A tryptophan among lysines and an arginine marked our site, a largely helical, positively charged patch on the CRISPR-associated endoribonuclease Cas2 of Ferroacidibacillus organovorans.

Here was the target: MAIGRSFYLICYDIRDQKRWRKCHKLLKSYGAPLQYSIFQCHLSKTTMSKLRWELSVIFAEEDSLLIAPIHDADVNRIVQWNVKNIIEKKEDRFKLF

And here was the starting antibody Fv: VH: DVQLKQSGSSLVQPSQSLSVTCTVSGFSLTGYRVHWVRQSPGKGLEWLGVIYIAGNADYNAAFISRLSITKDNSKSQVFFKMNSLQARDTAIYYCARERFDLDADDEIDYWGQGTSVTVSS VL: DIQVTQTPSSLSASLGGKVTITCKTSQDVYNFLAWYQHKPGKGPRLLIHYASTLQPGIPSRFSGSGSGRDYSFSISNLEPEDIATYYCLQDFPSDTFGGGTKLEIK

Predicted complex (target, then binder):
């Protein structure tokens, strides 16, 4: 079992310019944008918990957030077209034993 | 009591690499971002890149092929490396902290003293 | 990439006078533009962020305004310590400095 990082898609809709900029800059510390309000992140559970806390400080009640964990096998099946920061495919590490 | 202290001035031969260390105090690299900016005679201030809390970095597109920014949180140090220097890279190089307060505005607020780099021709 | 055009590149003014510096951006930057003062031998000093918000401890004779693609920075009641080079920084979605304005006081 691989211990550590999981792949996450983070999608948000923020109604205020300053909060939007703050969220975008925060997420740049953890991952890379795929679209204007969609990020990819490869994070441990501990780091994701920290990020979720930080996002909760930024967000207002009118804002929305989706955090989707993606299994490695399903990451390899993501279809990409004109993606600013291409999602790298995962290797099956257990095949090596 | 926030400080960013940079390693000293350099004379560099063409095609050689520049390494600058920015040692920070009064804040933690686990909570703040650090930017690199240079001032050159021909272009004034030019943004070069940033290292984020998690250790990932973004770079100015003009420099991405030859620039690396890394850090060591336990040593409170940020490392700037630029390869393949030419005469046009003669400049003063700065590290700078981006103030991060989750419920207030962000801005680059504290700057290092600068590192003067001369590339001989 | 966002282009930032700062004008003028230099200016000279009298003590007690007023100067205005402009930065134009190639696209709307939603007031995410800051103004810095840079003196030789020191790191840049942040004066104004979010187009018009004065930093704590900065005298009120410094001001900023603008929106969209057009931003202005003014210094009134010019003092000898205002001799410096001034820069705008567009800091969202990317980071781009203007070309700078060298201010001299005659």
């Amino acid at each position: 079992m691989a211990i550590g990082r999981s792949f996450y898609l983070i999608c948000y809709d923020i109604r205020d310019q300053k909060r939007w900029r703050k969220c975008h800059k925060l997420l740049k510390s953890y991952g890379a944008p795929l679209q204007y309000s969609i990020f990819q992140c490869h994070l441990s559970k501990t780091t994701m918990s920290k990020l979720r806390w930080e996002l909760s400080v930024i967000f207002a009640e009118e804002d929305s957030l989706l955090i989707a964990p993606i299994h490695d096998a399903d990451v390899n099946r993501i279809v990409q077209w004109n993606v600013k920061n291409i999602i790298e495919k995962k290797e099956d590490r257990f095949k090596l034993f | 009591d926030v400080q960013l202290k940079q390693s000293g001035s350099s004379l560099v031969q063409p095609s050689q690499s520049l390494s600058v260390t920015c040692t920070v105090s009064g804040f933690s690299l686990t909570g703040y971002r650090v930017h690199w900016v240079r001032q050159s005679p021909g272009k004034g201030l030019e943004w070069l890149g940033v290292i984020y809390i998690a250790g990932n970095a973004d770079y100015n597109a003009a420099f991405i092929s030859r620039l690396s920014i890394t850090k060591d949180n336990s040593k409170s140090q940020v490392f700037f490396k630029m390869n393949s220097l030419q005469a046009r890279d003669t400049a003063i190089y700065y590290c700078a902290r981006e103030r991060f307060d989750l419920d207030a505005d962000d801005e680059i607020d504290y700057w290092g003293q600068g590192t003067s780099v001369t590339v001989s021709s | 990439d966002i282009q930032v055009t700062q004008t003028p590149s230099s200016l000279s003014a009298s003590l007690g006078g007023k100067v205005t510096i402009t930065c134009k951006t190639s696209q709307d930057v939603y007031n995410f533009l800051a103004w810095y003062q840079h003196k030789p031998g020191k790191g840049p000093r942040l004066l104004i962020h979010y187009a018009s918000t004065l930093q704590p401890g900065i005298p009120s004779r410094f001001s900023g305004s603008g929106s969209g693609r057009d931003y202005s920075f003014s210094i009134s009641n010019l003092e000898p310590e205002d001799i410096a080079t001034y820069y705008c920084l567009q800091d969202f979605p990317s980071d781009t400095f203007g070309g700078g304005t060298k201010l001299e006081i005659k």

Every statement about binding came from a prediction, as did every structure, and nothing was measured. I'll number each chain sequentially, marking the antibody's heavy and light chains H: and L: and leaving target residues bare. Each variant was built on, and compared with, the best design so far, which I'll call the reference.

The predicted affinity of the L:P93I variant, set against the starting design, came out ahead. The proline in CDR-L3 had made no lasting contact, whereas isoleucine lay against that tryptophan, W20, and against H24. Covering these rings with a branched, nonpolar side chain probably helped, although contacts shifted elsewhere too. This became the reference.

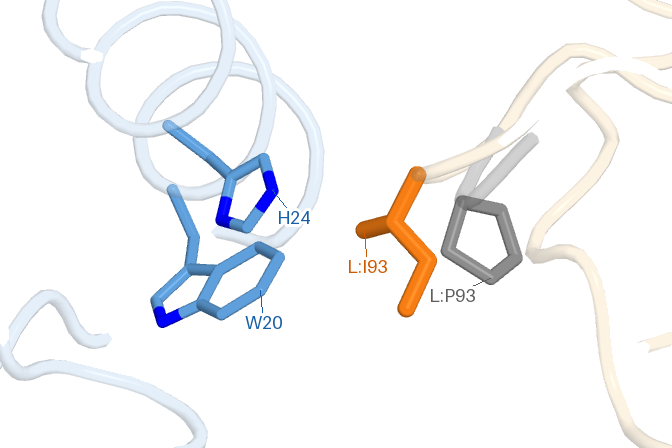
L:P93I is shown near W20 and H24, with the old side chain gray, the new one orange and target residues blue. Throughout, dashed lines are the polar contacts of just the one model drawn; the text goes by what most predictions agree on, which may be fewer bonds.

H:N56K+H:D106G left the antibody a weaker predicted binder and was dropped. In CDR-H2, lysine did what asparagine had done, hydrogen bonding to the K28 backbone and resting on S29. In CDR-H3, glycine gave up the aspartate's salt bridges to R21 and K22. That loss looked the likelier cause, though neither replacement was tried alone.

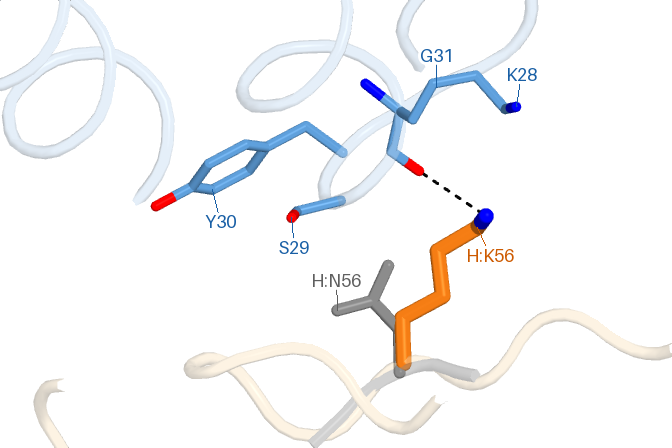
H:N56K is shown with K28, S29, Y30 and G31, the old binder laid onto the new pose.

In the modelled complex, H:L102W was roughly affinity-neutral, so leucine stayed. This CDR-H3 leucine reached a mostly nonpolar patch formed by L26, W53, E54, V57 and I58. Tryptophan retained only E54, V57 and I58, so its extra bulk bought no wider reach.

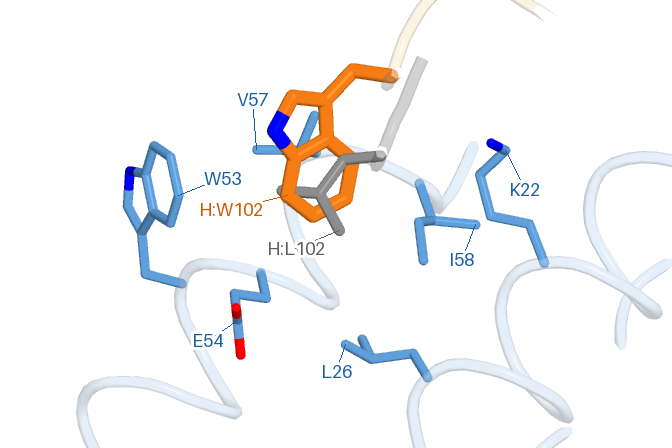
H:L102W is shown with L26, W53, E54, V57 and I58.

With the reference as the baseline, H:Y52E+H:E98Y+L:F32E+L:D91A sharply lowered predicted affinity and was discarded. The salt bridge from H:E98 to K25 became a hydrogen bond, and the one from L:D91 to R21 disappeared. Removing the rings of H:Y52 and L:F32 cost packing on K28, K18 and R21. The new L:E32 did pair with K25, but apparently an acid in a new place could not make up for the combined losses.

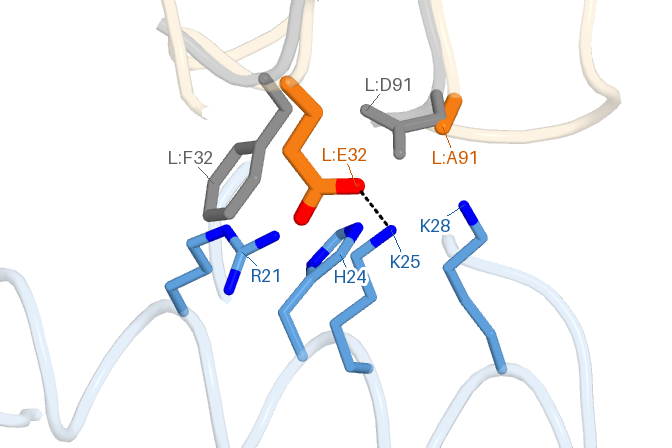
L:F32E and L:D91A are shown with R21, H24, K25 and K28, the old binder laid onto the new pose.

The computed effect of H:L102R was that binding got neither clearly stronger nor weaker, and leucine stayed again. Of the leucine's patch, arginine touched only V57. The contacts didn't explain why that cost so little, but the position seemed tolerant.

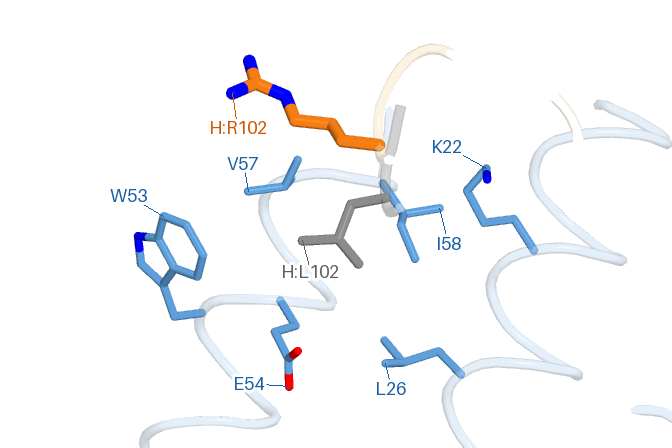
H:L102R is shown with L26, W53, E54, V57 and I58.

In predicted affinity, H:F100Y+H:D101S+H:D106W+L:F32V came out far behind the reference, which stood. Beforehand, H:F100 had lain across K22, K25 and L26, the H:D101 backbone had bonded to K22, H:D106 had paired with R21 and K22, and L:F32 had covered K18 and R21. The variant could not be placed reliably on the target, so I can only suspect that too much changed around these basic residues.

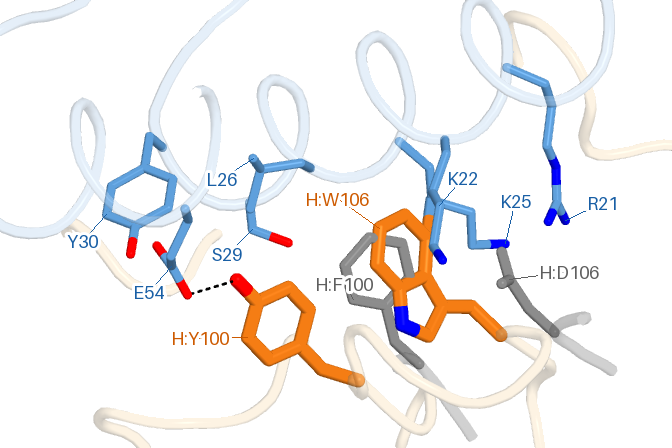
H:D106W and H:F100Y are shown with R21, K22, K25 and L26.

H:R33F+H:D103R left the antibody a stronger predicted binder, and both replacements were carried forward. The CDR-H1 arginine had hydrogen bonded to S29 and the K25 backbone, but it also held a positive charge beside that lysine. Phenylalanine kept the packing on K25, plausibly without the repulsion. Meanwhile, in CDR-H3, the new H:R103 met V57 and bonded to its backbone, where aspartate had found no regular partner. Either replacement could have supplied the gain.

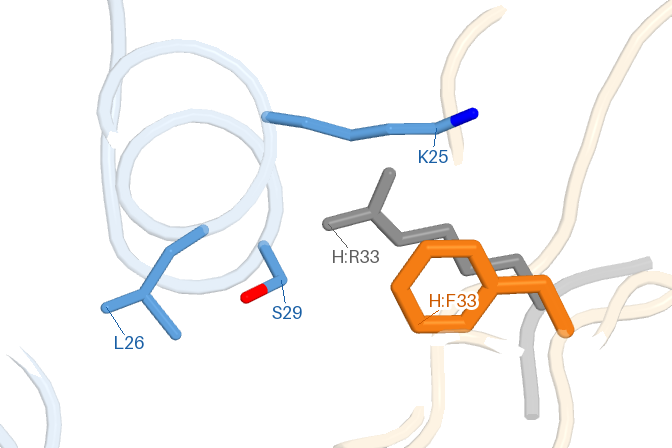
H:R33F is shown with K25, L26 and S29.

H:R103G+L:Y30D+L:F32Y+L:F92P was predicted to be a strongly affinity-reducing change and was set aside. It altered the heavy chain's contact with V57 and the light chain's aromatic cover over Q17, K18, W20 and R21. No trustworthy arrangement of the complex emerged. Proline may have distorted the CDR-L3 backbone where it bonded to R21, but that was only one candidate.

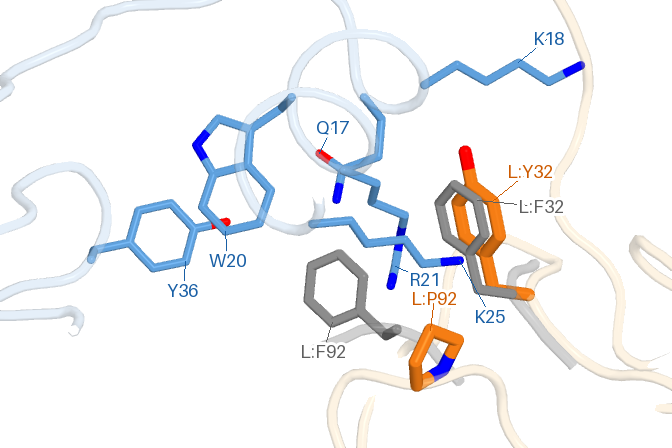
L:F32Y and L:F92P are shown with Q17, K18, W20 and R21.

Against the reference, H:Y52L+H:R103I kept predicted affinity near baseline and was not adopted. Leucine held on to K28 but lost the tyrosine's contact with S29. Isoleucine still leaned on V57, without the hydrogen bond, which suggested that a positive charge at H:103 was dispensable.

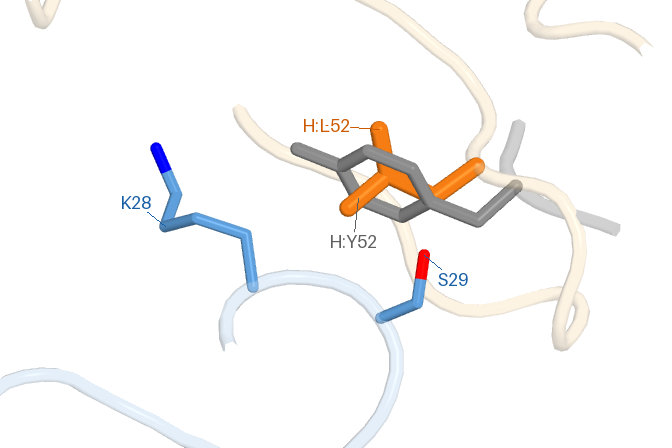
H:Y52L is shown with K28 and S29.

With L:Y30F, binding was expected to stay much the same, and tyrosine remained. Either ring at this CDR-L1 position rested on Q17, so the hydroxyl seemed to add little.

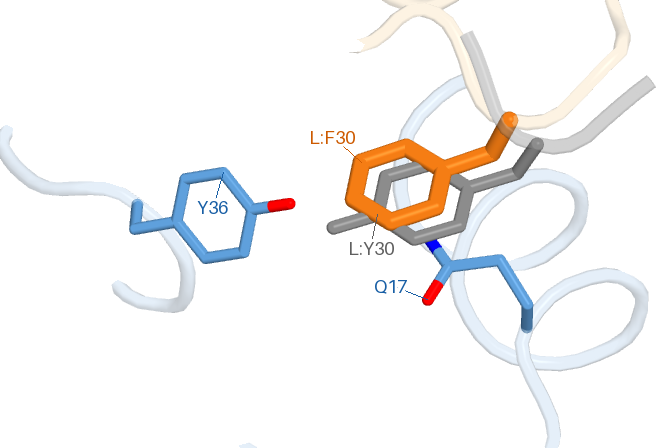
L:Y30F is shown with Q17 and Y36.

The computed affinity of L:F32L came out behind the reference, so phenylalanine was retained. Its ring, also in CDR-L1, had spanned K18 and R21, while leucine reached only R21. Nearby, H:D106 lost its salt bridge to R21, and CDR-L3 lost packing on R21 and H24, although L:D91 gained a bridge to K25. A broad, flat ring probably suited the long stems of lysine and arginine better than leucine did.

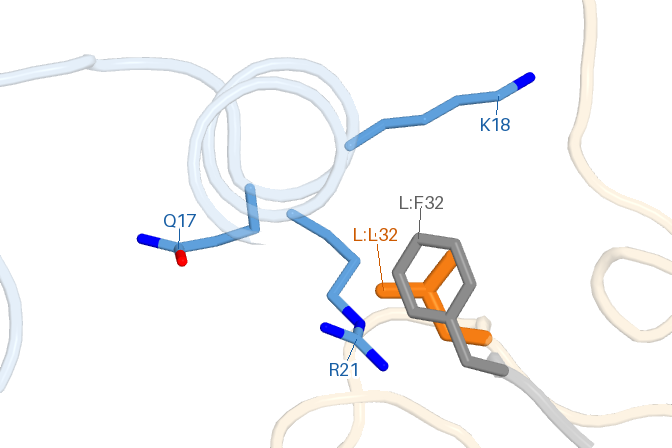
L:F32L is shown with Q17, K18 and R21.

H:F33I+L:F92Y left the antibody about as good a binder in the prediction, and the reference held. Isoleucine sat on K25 as phenylalanine had, consistent with H:33 needing no ring. Tyrosine preserved the contacts with W20 and R21 and added a hydrogen bond to Q17, with no evident net benefit.

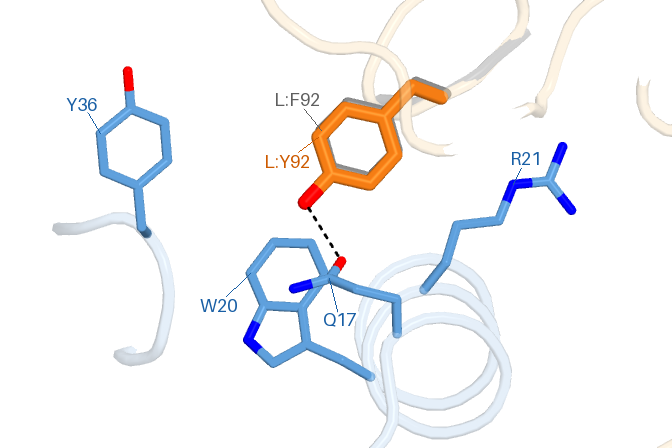
L:F92Y is shown with Q17, W20 and R21.

In the modelled complex, L:Y30Q was close to affinity-neutral and was not kept. Glutamine still lay against Q17 and also hydrogen bonded to Y36. This position apparently accepted a neutral polar side chain as readily as an aromatic one.

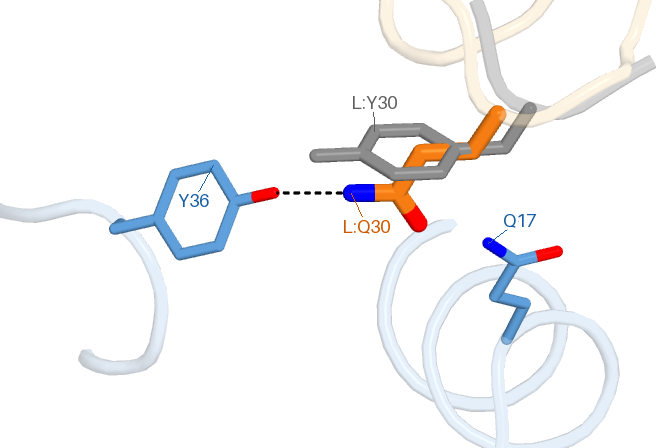
L:Y30Q is shown with Q17 and Y36.

Relative to the reference, H:Y32S+H:I53L+H:A54L+L:F92D raised predicted affinity, and the whole set was carried forward. H:32 made no persistent contact before or after. In CDR-H2, H:L53 newly engaged S29, by packing and through its own backbone, while H:L54 covered S29 and Y30 where alanine had only grazed S29. L:D92 gave up packing on W20 and R21 but kept its backbone bond to R21, and H:D106 lost bridges to R21 and K25. The closer CDR-H2 fit may have outweighed those losses, or an acid near this basic surface may have helped; the variant couldn't separate them.

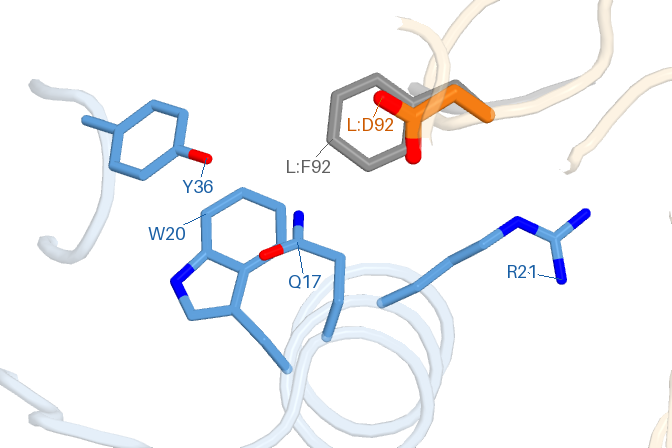
L:F92D is shown with Q17, W20 and R21.

The predicted effect of L:D92E was that binding got neither noticeably stronger nor weaker, so aspartate stayed. Both acids bonded to R21 through their backbone, which presumably made side-chain length unimportant.

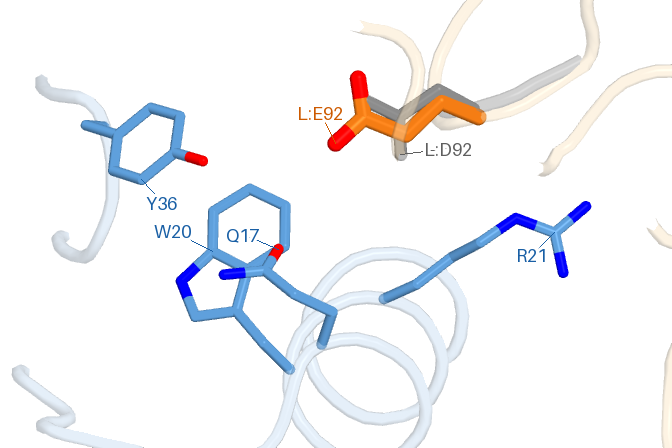
L:D92E is shown with Q17, W20 and R21.

The best design therefore carried H:Y32S+H:R33F+H:I53L+H:A54L+H:D103R+L:F92D+L:P93I. It was predicted to bind far better than the start, with a confidently modelled interface.

Here was its sequence: VH: DVQLKQSGSSLVQPSQSLSVTCTVSGFSLTGSFVHWVRQSPGKGLEWLGVIYLLGNADYNAAFISRLSITKDNSKSQVFFKMNSLQARDTAIYYCARERFDLRADDEIDYWGQGTSVTVSS VL: DIQVTQTPSSLSASLGGKVTITCKTSQDVYNFLAWYQHKPGKGPRLLIHYASTLQPGIPSRFSGSGSGRDYSFSISNLEPEDIATYYCLQDDISDTFGGGTKLEIK

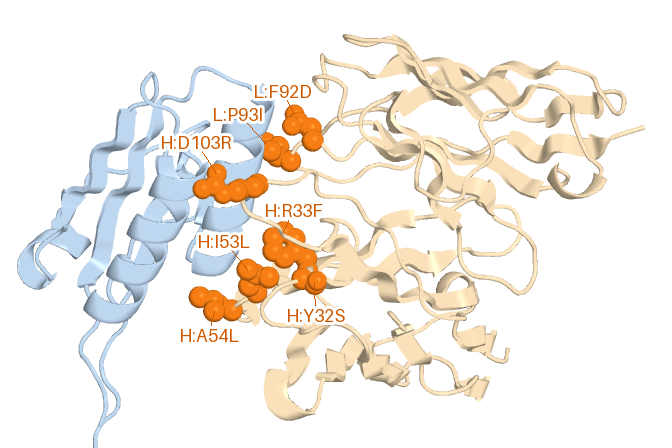
The whole final complex is shown with the target pale blue, the binder pale orange and side chains that differ from the start as orange spheres.

So what did this target want? The predictions favored acids facing its lysines: H:D105 at K18, H:D106 at K22, H:E98 at K25 and H:D58 at K28. Among these charges they favored nonpolar packing, with the ring of L:F32 on K18 and R21, H:F100 across K22, K25 and L26, and isoleucine at L:93 on W20 and H24. On the evidence of combined replacements, they also favored an uncharged, nonpolar H:33 beside K25 and leucines at H:53 and H:54 around S29 and Y30.

They left room for choice at H:102, H:103, L:30 and L:92, although every tolerated residue at L:92 kept the backbone bond to R21. What they disfavored was trading the L:F32 ring for a smaller aliphatic side chain, and combinations that stripped away established salt bridges or reworked several aromatic contacts at once.